Interviewer: What chemical problem does this site pose?

Designer: A binder has to cover hydrophobic side chains on neighboring helices while accommodating the charges and exposed backbone around them. The target is an FCP1 homology domain-containing protein from Pseudomonadota, and the binder is a nanobody. All structures and binding effects here are computed predictions, with nothing measured.

Interviewer: Both chains are numbered sequentially, without an antibody numbering scheme.

The target is: MTLALDLEGTLISTAHSQIPRPGLRHFLTLCEALFPRIVIFTAVQEPTFRPIAKLLVADGFAPAWFADIEYVEWQGVIKDLRFIPNASVSEIVLVDDFEPFVHKEQKTQWVSIANFDPPYAGDNEFERVLKRLEHYVFADN

The starting nanobody is: EVQLVESGGGLVQAGESLRLSCAASGSDLNLKWSGWYRQPPGKQREGVAAINIFDDLIYAESVKGRFAISKANAKNTVYLQMNSLRPEDTAVYYCKVAASRRFYWGQGTQVTVSS

Structure prediction before any mutation:
Amino acid sequence: MTLALDLEGTLISTAHSQIPRPGLRHFLTLCEALFPRIVIFTAVQEPTFRPIAKLLVADGFAPAWFADIEYVEWQGVIKDLRFIPNASVSEIVLVDDFEPFVHKEQKTQWVSIANFDPPYAGDNEFERVLKRLEHYVFADN
Amino acid sequence: EVQLVESGGGLVQAGESLRLSCAASGSDLNLKWSGWYRQPPGKQREGVAAINIFDDLIYAESVKGRFAISKANAKNTVYLQMNSLRPEDTAVYYCKVAASRRFYWGQGTQVTVSS
């Protein structure tokens, strides 16, 4: 099982504002326990992403492994899960807030999350998403 | 490395109760997620119940209201309380845990429910 995570609107506000979603560290900690492979699958280019990830770790909002998370190289306007190397689509779960990026034939692999936008306080979407992710792990027998 | 030992299985009559235990031993015993699975005779293994480090719970629909998963963190032990047992609950029961970025499985314990 491979977990693919969007960045903007999912884990943080935007690459510019870089506000961590409430519960980010807790969410990533459980993801690491549940998934042997975790990748970042974002429209934010890697040279911009890596400093953001390092700041999240340094500020205590993400666990240390997040700074070195595998980055998916891709292009175009659709997050086709076939861009993720060495995995079949059926073995991938994508968490993303933006449905138009989700490949229409891969929606069974998509766990939606509400866009993280202002006002940022009081957001608890990670609790709901974790329950969905745990069901994928529970079903894997 | 983590080693899991299930215990508490056996032969019971329908309507009776059993409590399964899964004792974890070894190094790095920070159990972040624990689950019980079962394999009925001639069928695929299926999930029964799960609990994470924050005590969030999952149950298969077939066992809701009858089975309860719990843990004793100080003893590194996960339990499955099985009440109102039915013949269709007959299976080998397996413990599965997440620790140190890996999943570990127990060897299984037989539960047989006679009518």
């Amino acid at each position: 099982m491979t977990l693919a995570l969007d960045l903007e609107g999912t884990l943080i506000s935007t690459a510019h504002s870089q506000i961590p979603r409430p519960g980010l560290r807790h969410f990533l900690t459980l993801c690491e326990a549940l998934f042997p492979r975790i990748v970042i699958f974002t429209a934010v280019q890697e040279p911009t992403f890596r400093p953001i990830a390092k700041l999240l770790v340094a500020d205590g909002f993400a666990p240390a492994w997040f700074a070195d998370i595998e980055y998916v190289e891709w292009q175009g306007v659709i997050k086709d899960l076939r861009f993720i190397p060495n995995a079949s689509v059926s073995e991938i779960v994508l968490v993303d807030d933006f449905e138009p990026f989700v490949h229409k034939e891969q929606k069974t692999q998509w766990v939606s999350i509400a866009n993280f936008d202002p006002p940022y306080a009081g957001d608890n979407e990670f609790e709901r998403v974790l329950k969905r992710l745990e069901h994928y792990v529970f079903a894997d027998n | 490395e983590v080693q899991l030992v299930e215990s508490g299985g056996g032969l019971v009559q329908a309507g009776e109760s059993l409590r399964l235990s899964c004792a974890a031993s070894g190094s790095d015993l920070n159990l972040k997620w624990s689950g019980w699975y079962r394999q009925p005779p001639g069928k695929q293994r299926e999930g029964v119940a799960a609990i994470n480090i924050f005590d969030d719970l999952i149950y298969a629909e077939s066992v809701k209201g009858r089975f309860a998963i719990s843990k004793a963190n100080a003893k590194n032990t996960v339990y499955l309380q099985m009440n109102s047992l039915r013949p269709e609950d007959t299976a080998v029961y397996y413990c599965k845990v997440a620790a140190s970025r890996r999943f570990y499985w127990g060897q299984g314990t037989q539960v047989t429910v006679s009518s």

How does the first trial, R101->S/F103->H in CDR3, fare?

Designer: It is expected to be a weaker binder than the start. R101 forms a salt bridge with target E32, and F103 rests against target L34 and V137. Giving up that charge and some hydrophobic surface may be the cost, but the variant has no reliable pose to confirm it.

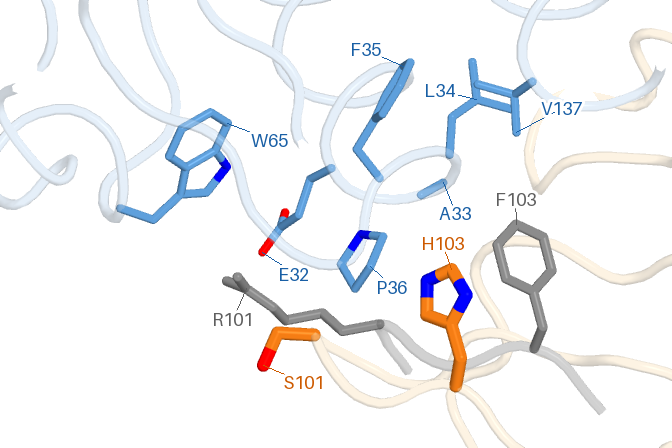
R101->S/F103->H near target E32, L34 and V137, with old side chains gray, new ones orange and target residues blue. The close-ups each come from a single predicted structure, whose polar contacts are dashed; only those that persist from model to model count as bonds in the text.

Interviewer: What about F54->Y/R101->L?

Designer: Predicted binding is about the same, so the starting design stays. In CDR2, F54 contacts target H26 and L30, while tyrosine keeps only L30. Leucine at 101 loses the salt bridge and merely grazes target P36, which suggests that the bridge is dispensable.

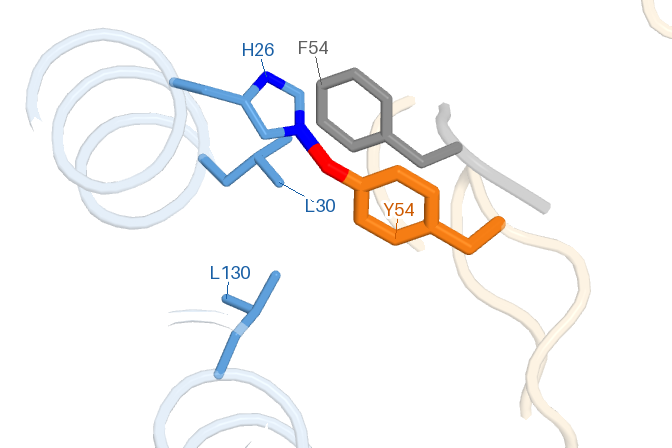
F54->Y beside target H26, L30 and L130.

Interviewer: And R101->G/F103->Y?

Designer: This is expected to be a much stronger binder, and it becomes the best design so far. The ring at 103 trades target L34 and V137 for M1 and P36, and the tyrosine hydrogen-bonds to the L34 backbone. Glycine gives up the bridge to target E32 and only brushes P36. Elsewhere, binder I53 gains contact with target A33, and binder K96 forms a salt bridge with target D140. The binder may be settling into a better fit, though neither mutation can take the credit alone.

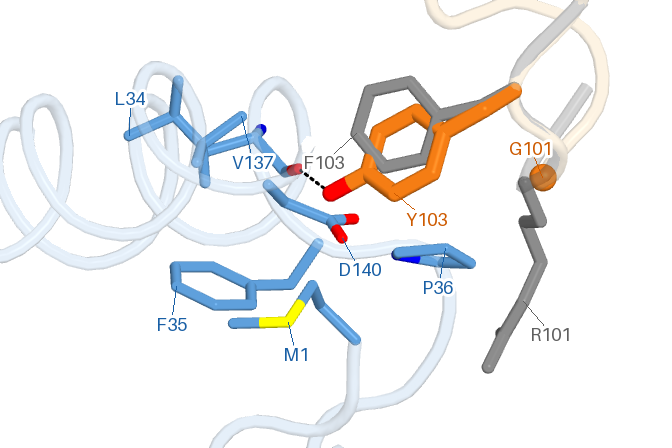
R101->G/F103->Y near target M1, L34 and P36, with the old binder overlaid on the new pose.

Interviewer: From that design, what does F54->Y/Y103->V do?

Designer: A much weaker binder is expected, with no dependable pose. F54 lies against target H26, T29 and L30. Since tyrosine there is tolerated in the earlier pairing, suspicion falls on valine at 103, which has neither the reach of a ring nor a hydroxyl for the target backbone.

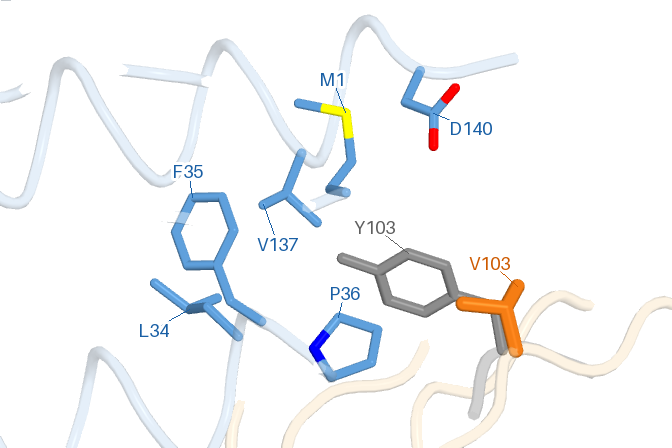
Y103->V overlaid on the earlier pose, near target M1, L34 and P36.

Interviewer: Suppose those positions get F54->S/Y103->R.

Designer: That too is expected to be a much weaker binder, and its placement is uncertain. Serine is probably too small to cover target L30, and arginine brings a flexible, charged chain to the nonpolar M1 and P36. Either loss of a ring could be responsible.

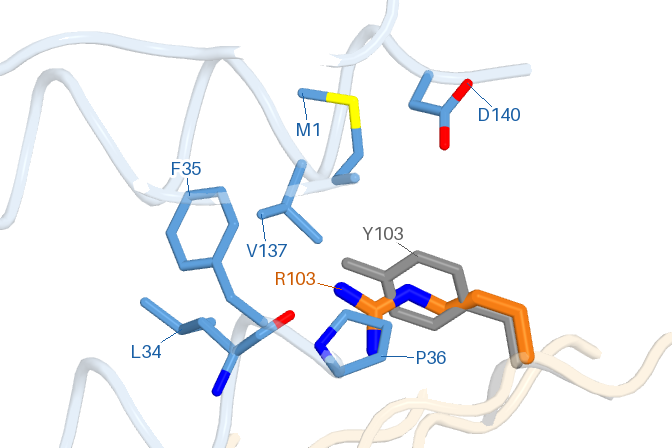
Y103->R overlaid on the earlier pose, near target M1, P36 and D140.

Interviewer: How about F54->H/I58->V, both in CDR2?

Designer: The prediction is a far weaker binder. I58 sits against target E134 and F138. Valine is shorter, and histidine is more polar than phenylalanine, so both mutations may erode hydrophobic contact, although the new contacts cannot be assigned.

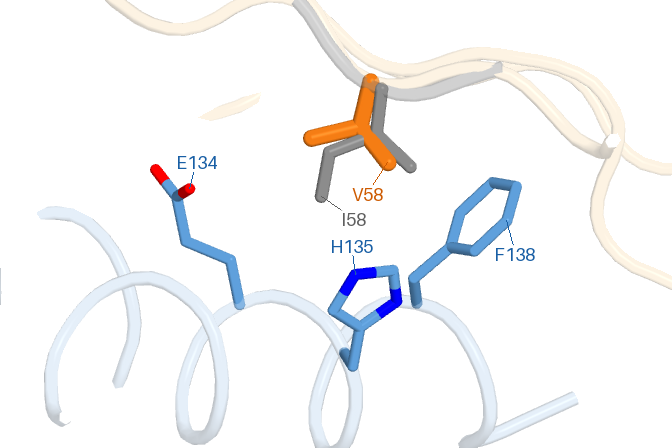
I58->V overlaid on the earlier pose, near target E134, H135 and F138.

Interviewer: What happens with F54->H/G101->Y?

Designer: Again a much weaker binder is expected, without a trustworthy pose. Histidine may suit the surface around target L30 poorly, or tyrosine may crowd the loop near target P36, where glycine needs little room. Both trials with H54 carry a second mutation, so its role stays unresolved.

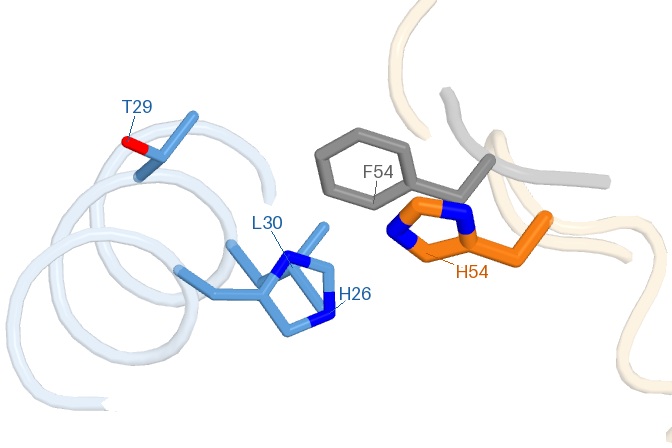
F54->H beside target H26, T29 and L30.

Interviewer: And W33->Y/A98->M, in CDR1 and CDR3?

Designer: This is expected to be a stronger binder, and both mutations carry forward. Tyrosine keeps the tryptophan's contacts with target L34 and V137. A98 hardly reaches target A33, whereas methionine lies across A33, F35 and P36. Its long, flexible side chain plausibly fills unused space, though the two mutations are not separated. The gain comes despite binder F54 losing target T29 and binder Y103 losing target M1.

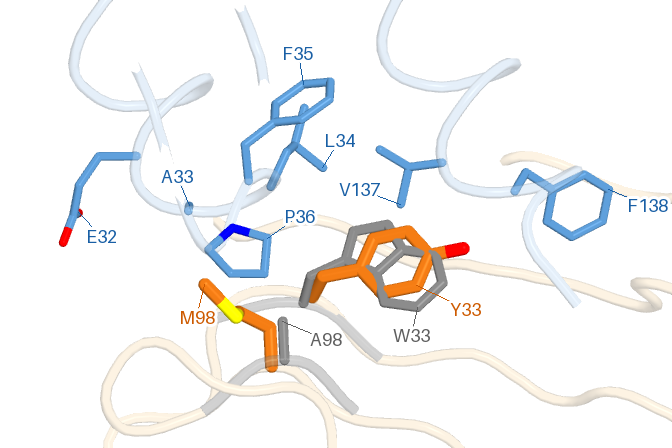
W33->Y/A98->M near target A33, L34, F35, P36 and V137.

Interviewer: What does D56->V/I58->L give?

Designer: It is expected to be a far weaker binder than the best design so far. In CDR2, valine removes a negative charge close to target E134, which looks helpful, while leucine changes the branching against target E134 and F138. With no credible pose, the contacts do not explain the loss.

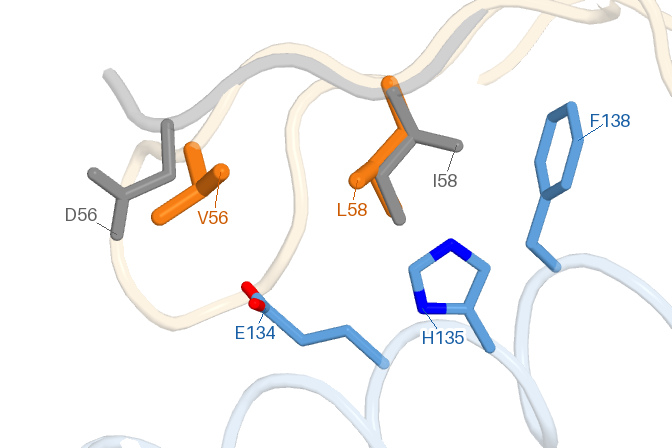
D56->V/I58->L overlaid on the earlier pose, near target E134, H135 and F138.

Interviewer: And I58->L/Y103->F?

Designer: Expect a much weaker binder. Leucine keeps target F138 but swaps E134 for H135. Phenylalanine stays on target P36 while losing both the packing and the backbone hydrogen bond at L34. Binder Y37, in the framework, also loses contact with target N141. These small losses may add up.

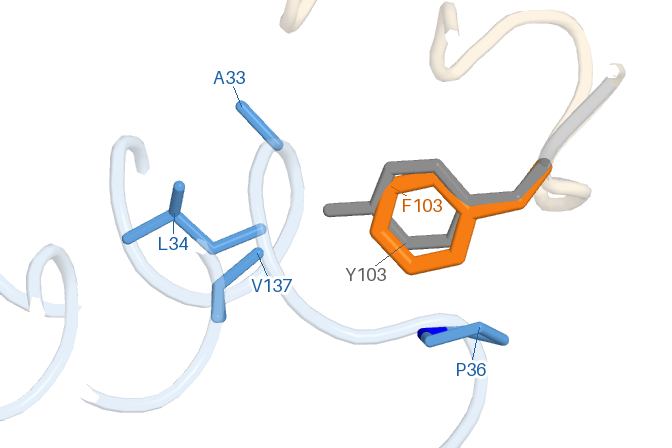
Y103->F beside target A33, L34, P36 and V137.

Interviewer: What about K32->I/Y103->F?

Designer: The variant is expected to be a much weaker binder, and it cannot be placed reliably. In CDR1, binder K32 forms a salt bridge with target E32 and touches target A33. Isoleucine cannot make that bridge, and phenylalanine lacks the hydroxyl, so the pair may remove two polar anchors together.

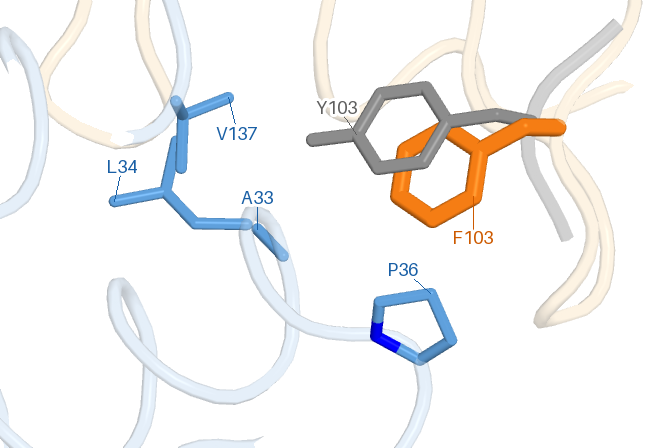
Y103->F overlaid on the earlier pose, near target L34 and P36.

Interviewer: How does N52->I/G101->R fare?

Designer: A stronger binder is expected, making this the best design so far. In CDR2, N52 touches target L30 and hydrogen-bonds to E134. Isoleucine instead nestles against target L34 and E134, suggesting that nonpolar contact can replace that bond. The restored arginine only skims target E32, P36 and W65, without its original salt bridge.

Elsewhere, binder Y33 gains a backbone-to-backbone hydrogen bond with target A33, binder Y37 bonds to the backbone of target V137, and binder D56 pairs with target K131. The benefit may therefore be spread across the interface, and it belongs to the two mutations jointly.

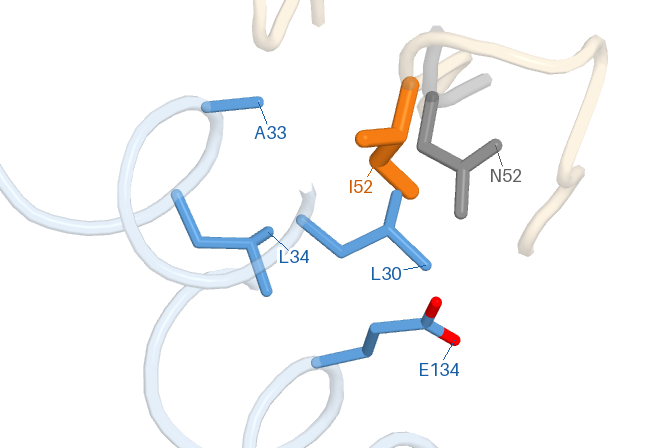
N52->I among target L30, A33, L34 and E134.

Interviewer: What does D56->V/I58->L do on this background?

Designer: It is expected to bind about equally well, and it is not kept. Leucine preserves the contacts with target E134 and F138, although binder Y33 loses its backbone bond. Valine removes both the attraction to target K131 and the repulsion from E134, which may cancel. The same pair is very costly earlier, so its effect appears to depend on the rest of the binder.

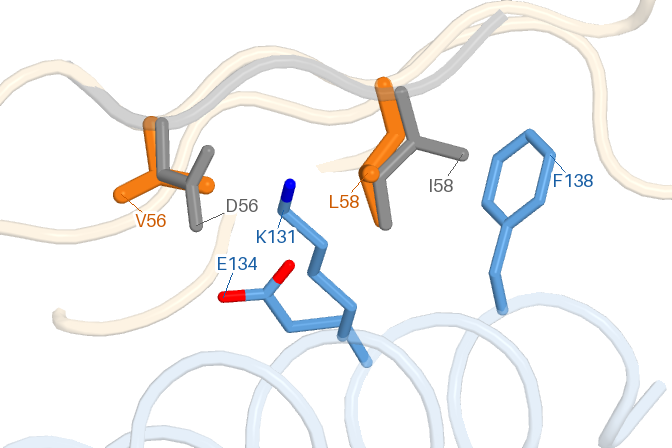
D56->V/I58->L beside target K131, E134 and F138.

Interviewer: And K32->F/I52->W?

Designer: That is expected to be a far weaker binder. Phenylalanine still touches target A33 but loses the salt bridge to E32. Tryptophan meets target L34 and E134, just as isoleucine does. Binder R101 gains contact with target E32, but binder Y33 loses its backbone bond, I53 leaves target A33, and K96 loses its bridge to target D140. The bulky rings may be nudging the binder out of position.

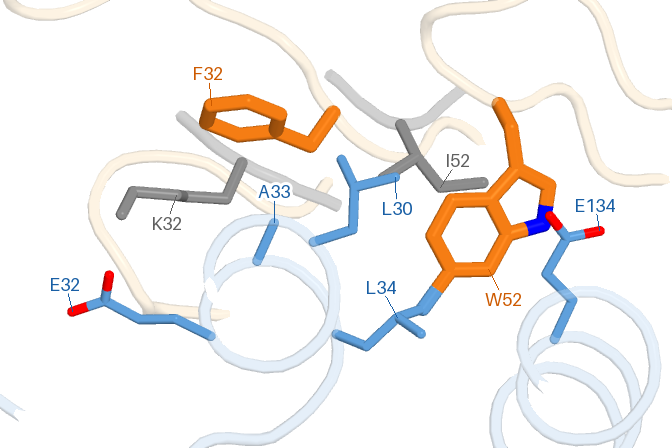
K32->F/I52->W near target E32, A33, L34 and E134.

Interviewer: What comes of D56->V/Y103->F?

Designer: Predicted binding is essentially unchanged, so the best design so far stays. Valine gives up target K131 and only grazes L30 and E134. Phenylalanine keeps target P36 but loses M1 and the bond to L34. The hydrogen bonds to the target A33 and V137 backbones go too, as does the D140 salt bridge. The contacts do not explain why this costs so little, but the hydroxyl at 103 is evidently not always required.

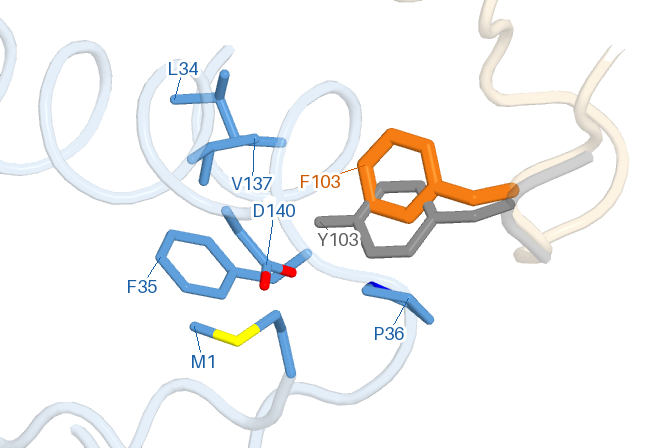
Y103->F beside target M1, L34, P36 and D140.

Interviewer: How about A50->L/Y59->L in CDR2?

Designer: A far weaker binder is predicted, with no reliable pose. A50 sits against target F138, which Y59 only just reaches. Leucine may be too large at 50, though replacing Y59 could also disturb the nanobody itself.

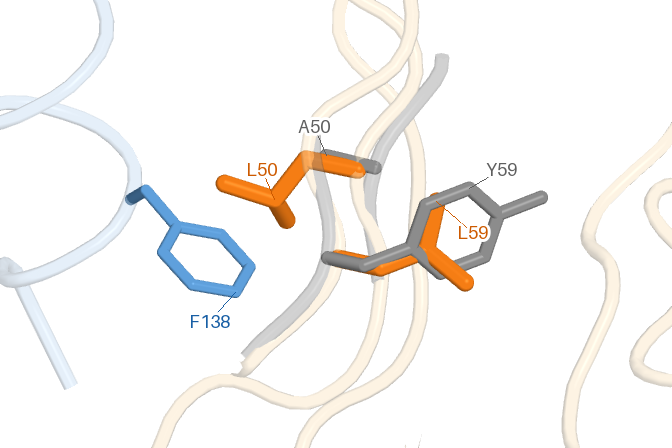
A50->L/Y59->L overlaid on the earlier pose, near target F138.

Interviewer: And Y59->E/K96->D?

Designer: This is expected to be a much weaker binder. In CDR3, K96 holds target D140 through a salt bridge and a hydrogen bond to its backbone. Aspartate would probably repel it, while glutamate at 59 adds charge near target F138. Both ideas remain inferences, since the variant's pose is uncertain.

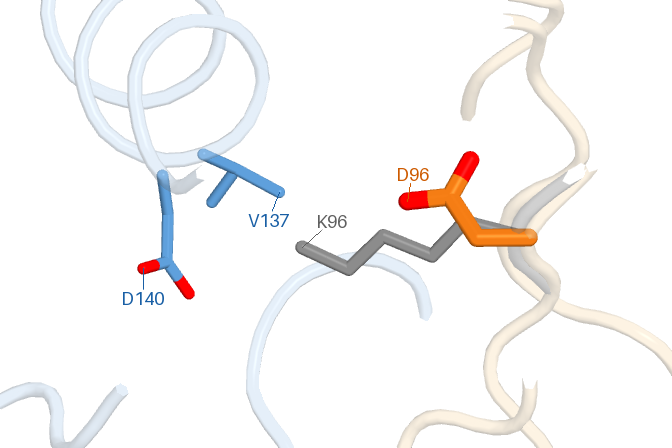
K96->D overlaid on the earlier pose, near target V137 and D140.

Interviewer: Which design is best overall?

Designer: The one carrying W33->Y/N52->I/A98->M/F103->Y, with position 101 back at its original arginine. It is expected to be a much stronger binder than the start, and its interface is modelled with confidence.

Its sequence is: EVQLVESGGGLVQAGESLRLSCAASGSDLNLKYSGWYRQPPGKQREGVAAIIIFDDLIYAESVKGRFAISKANAKNTVYLQMNSLRPEDTAVYYCKVMASRRYYWGQGTQVTVSS

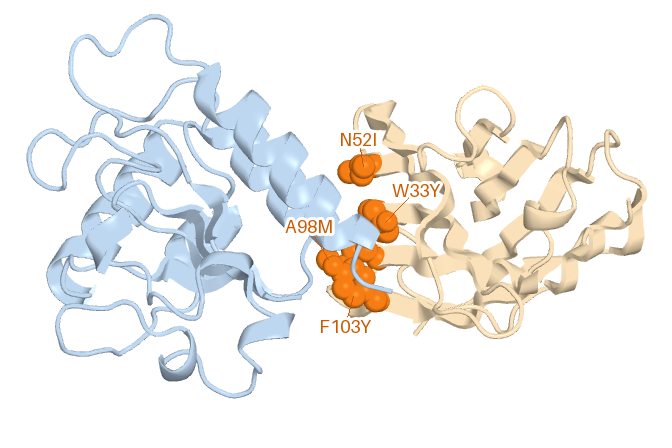
The whole final complex, with the target pale blue, the binder pale orange and side chains that differ from the start as orange spheres.

Interviewer: So what does this target want from a binder?

Designer: The predictions favor hydrophobic cover of the right size. Binder Y33 and I52 cover target L34, I53 and an aromatic F54 cover L30, and a small A50 and an aliphatic I58 flank F138. Around target P36, they favor a long nonpolar M98 and a ring at 103, with tyrosine the safer choice.

Around that core, they favor binder lysines at 32 and 96, facing target E32 and D140, along with hydrogen bonds from framework Y37 and R45 to the backbone at the target's C-terminal end. Binder positions 56 and 101 allow some variation, depending on the background.

The predictions argue against bulk at 50, large rings at 32 and 52 together, serine or histidine at 54, valine or arginine at 103, and acids at 59 and 96. Each warning comes from paired mutations, so it applies most firmly to the combination tried.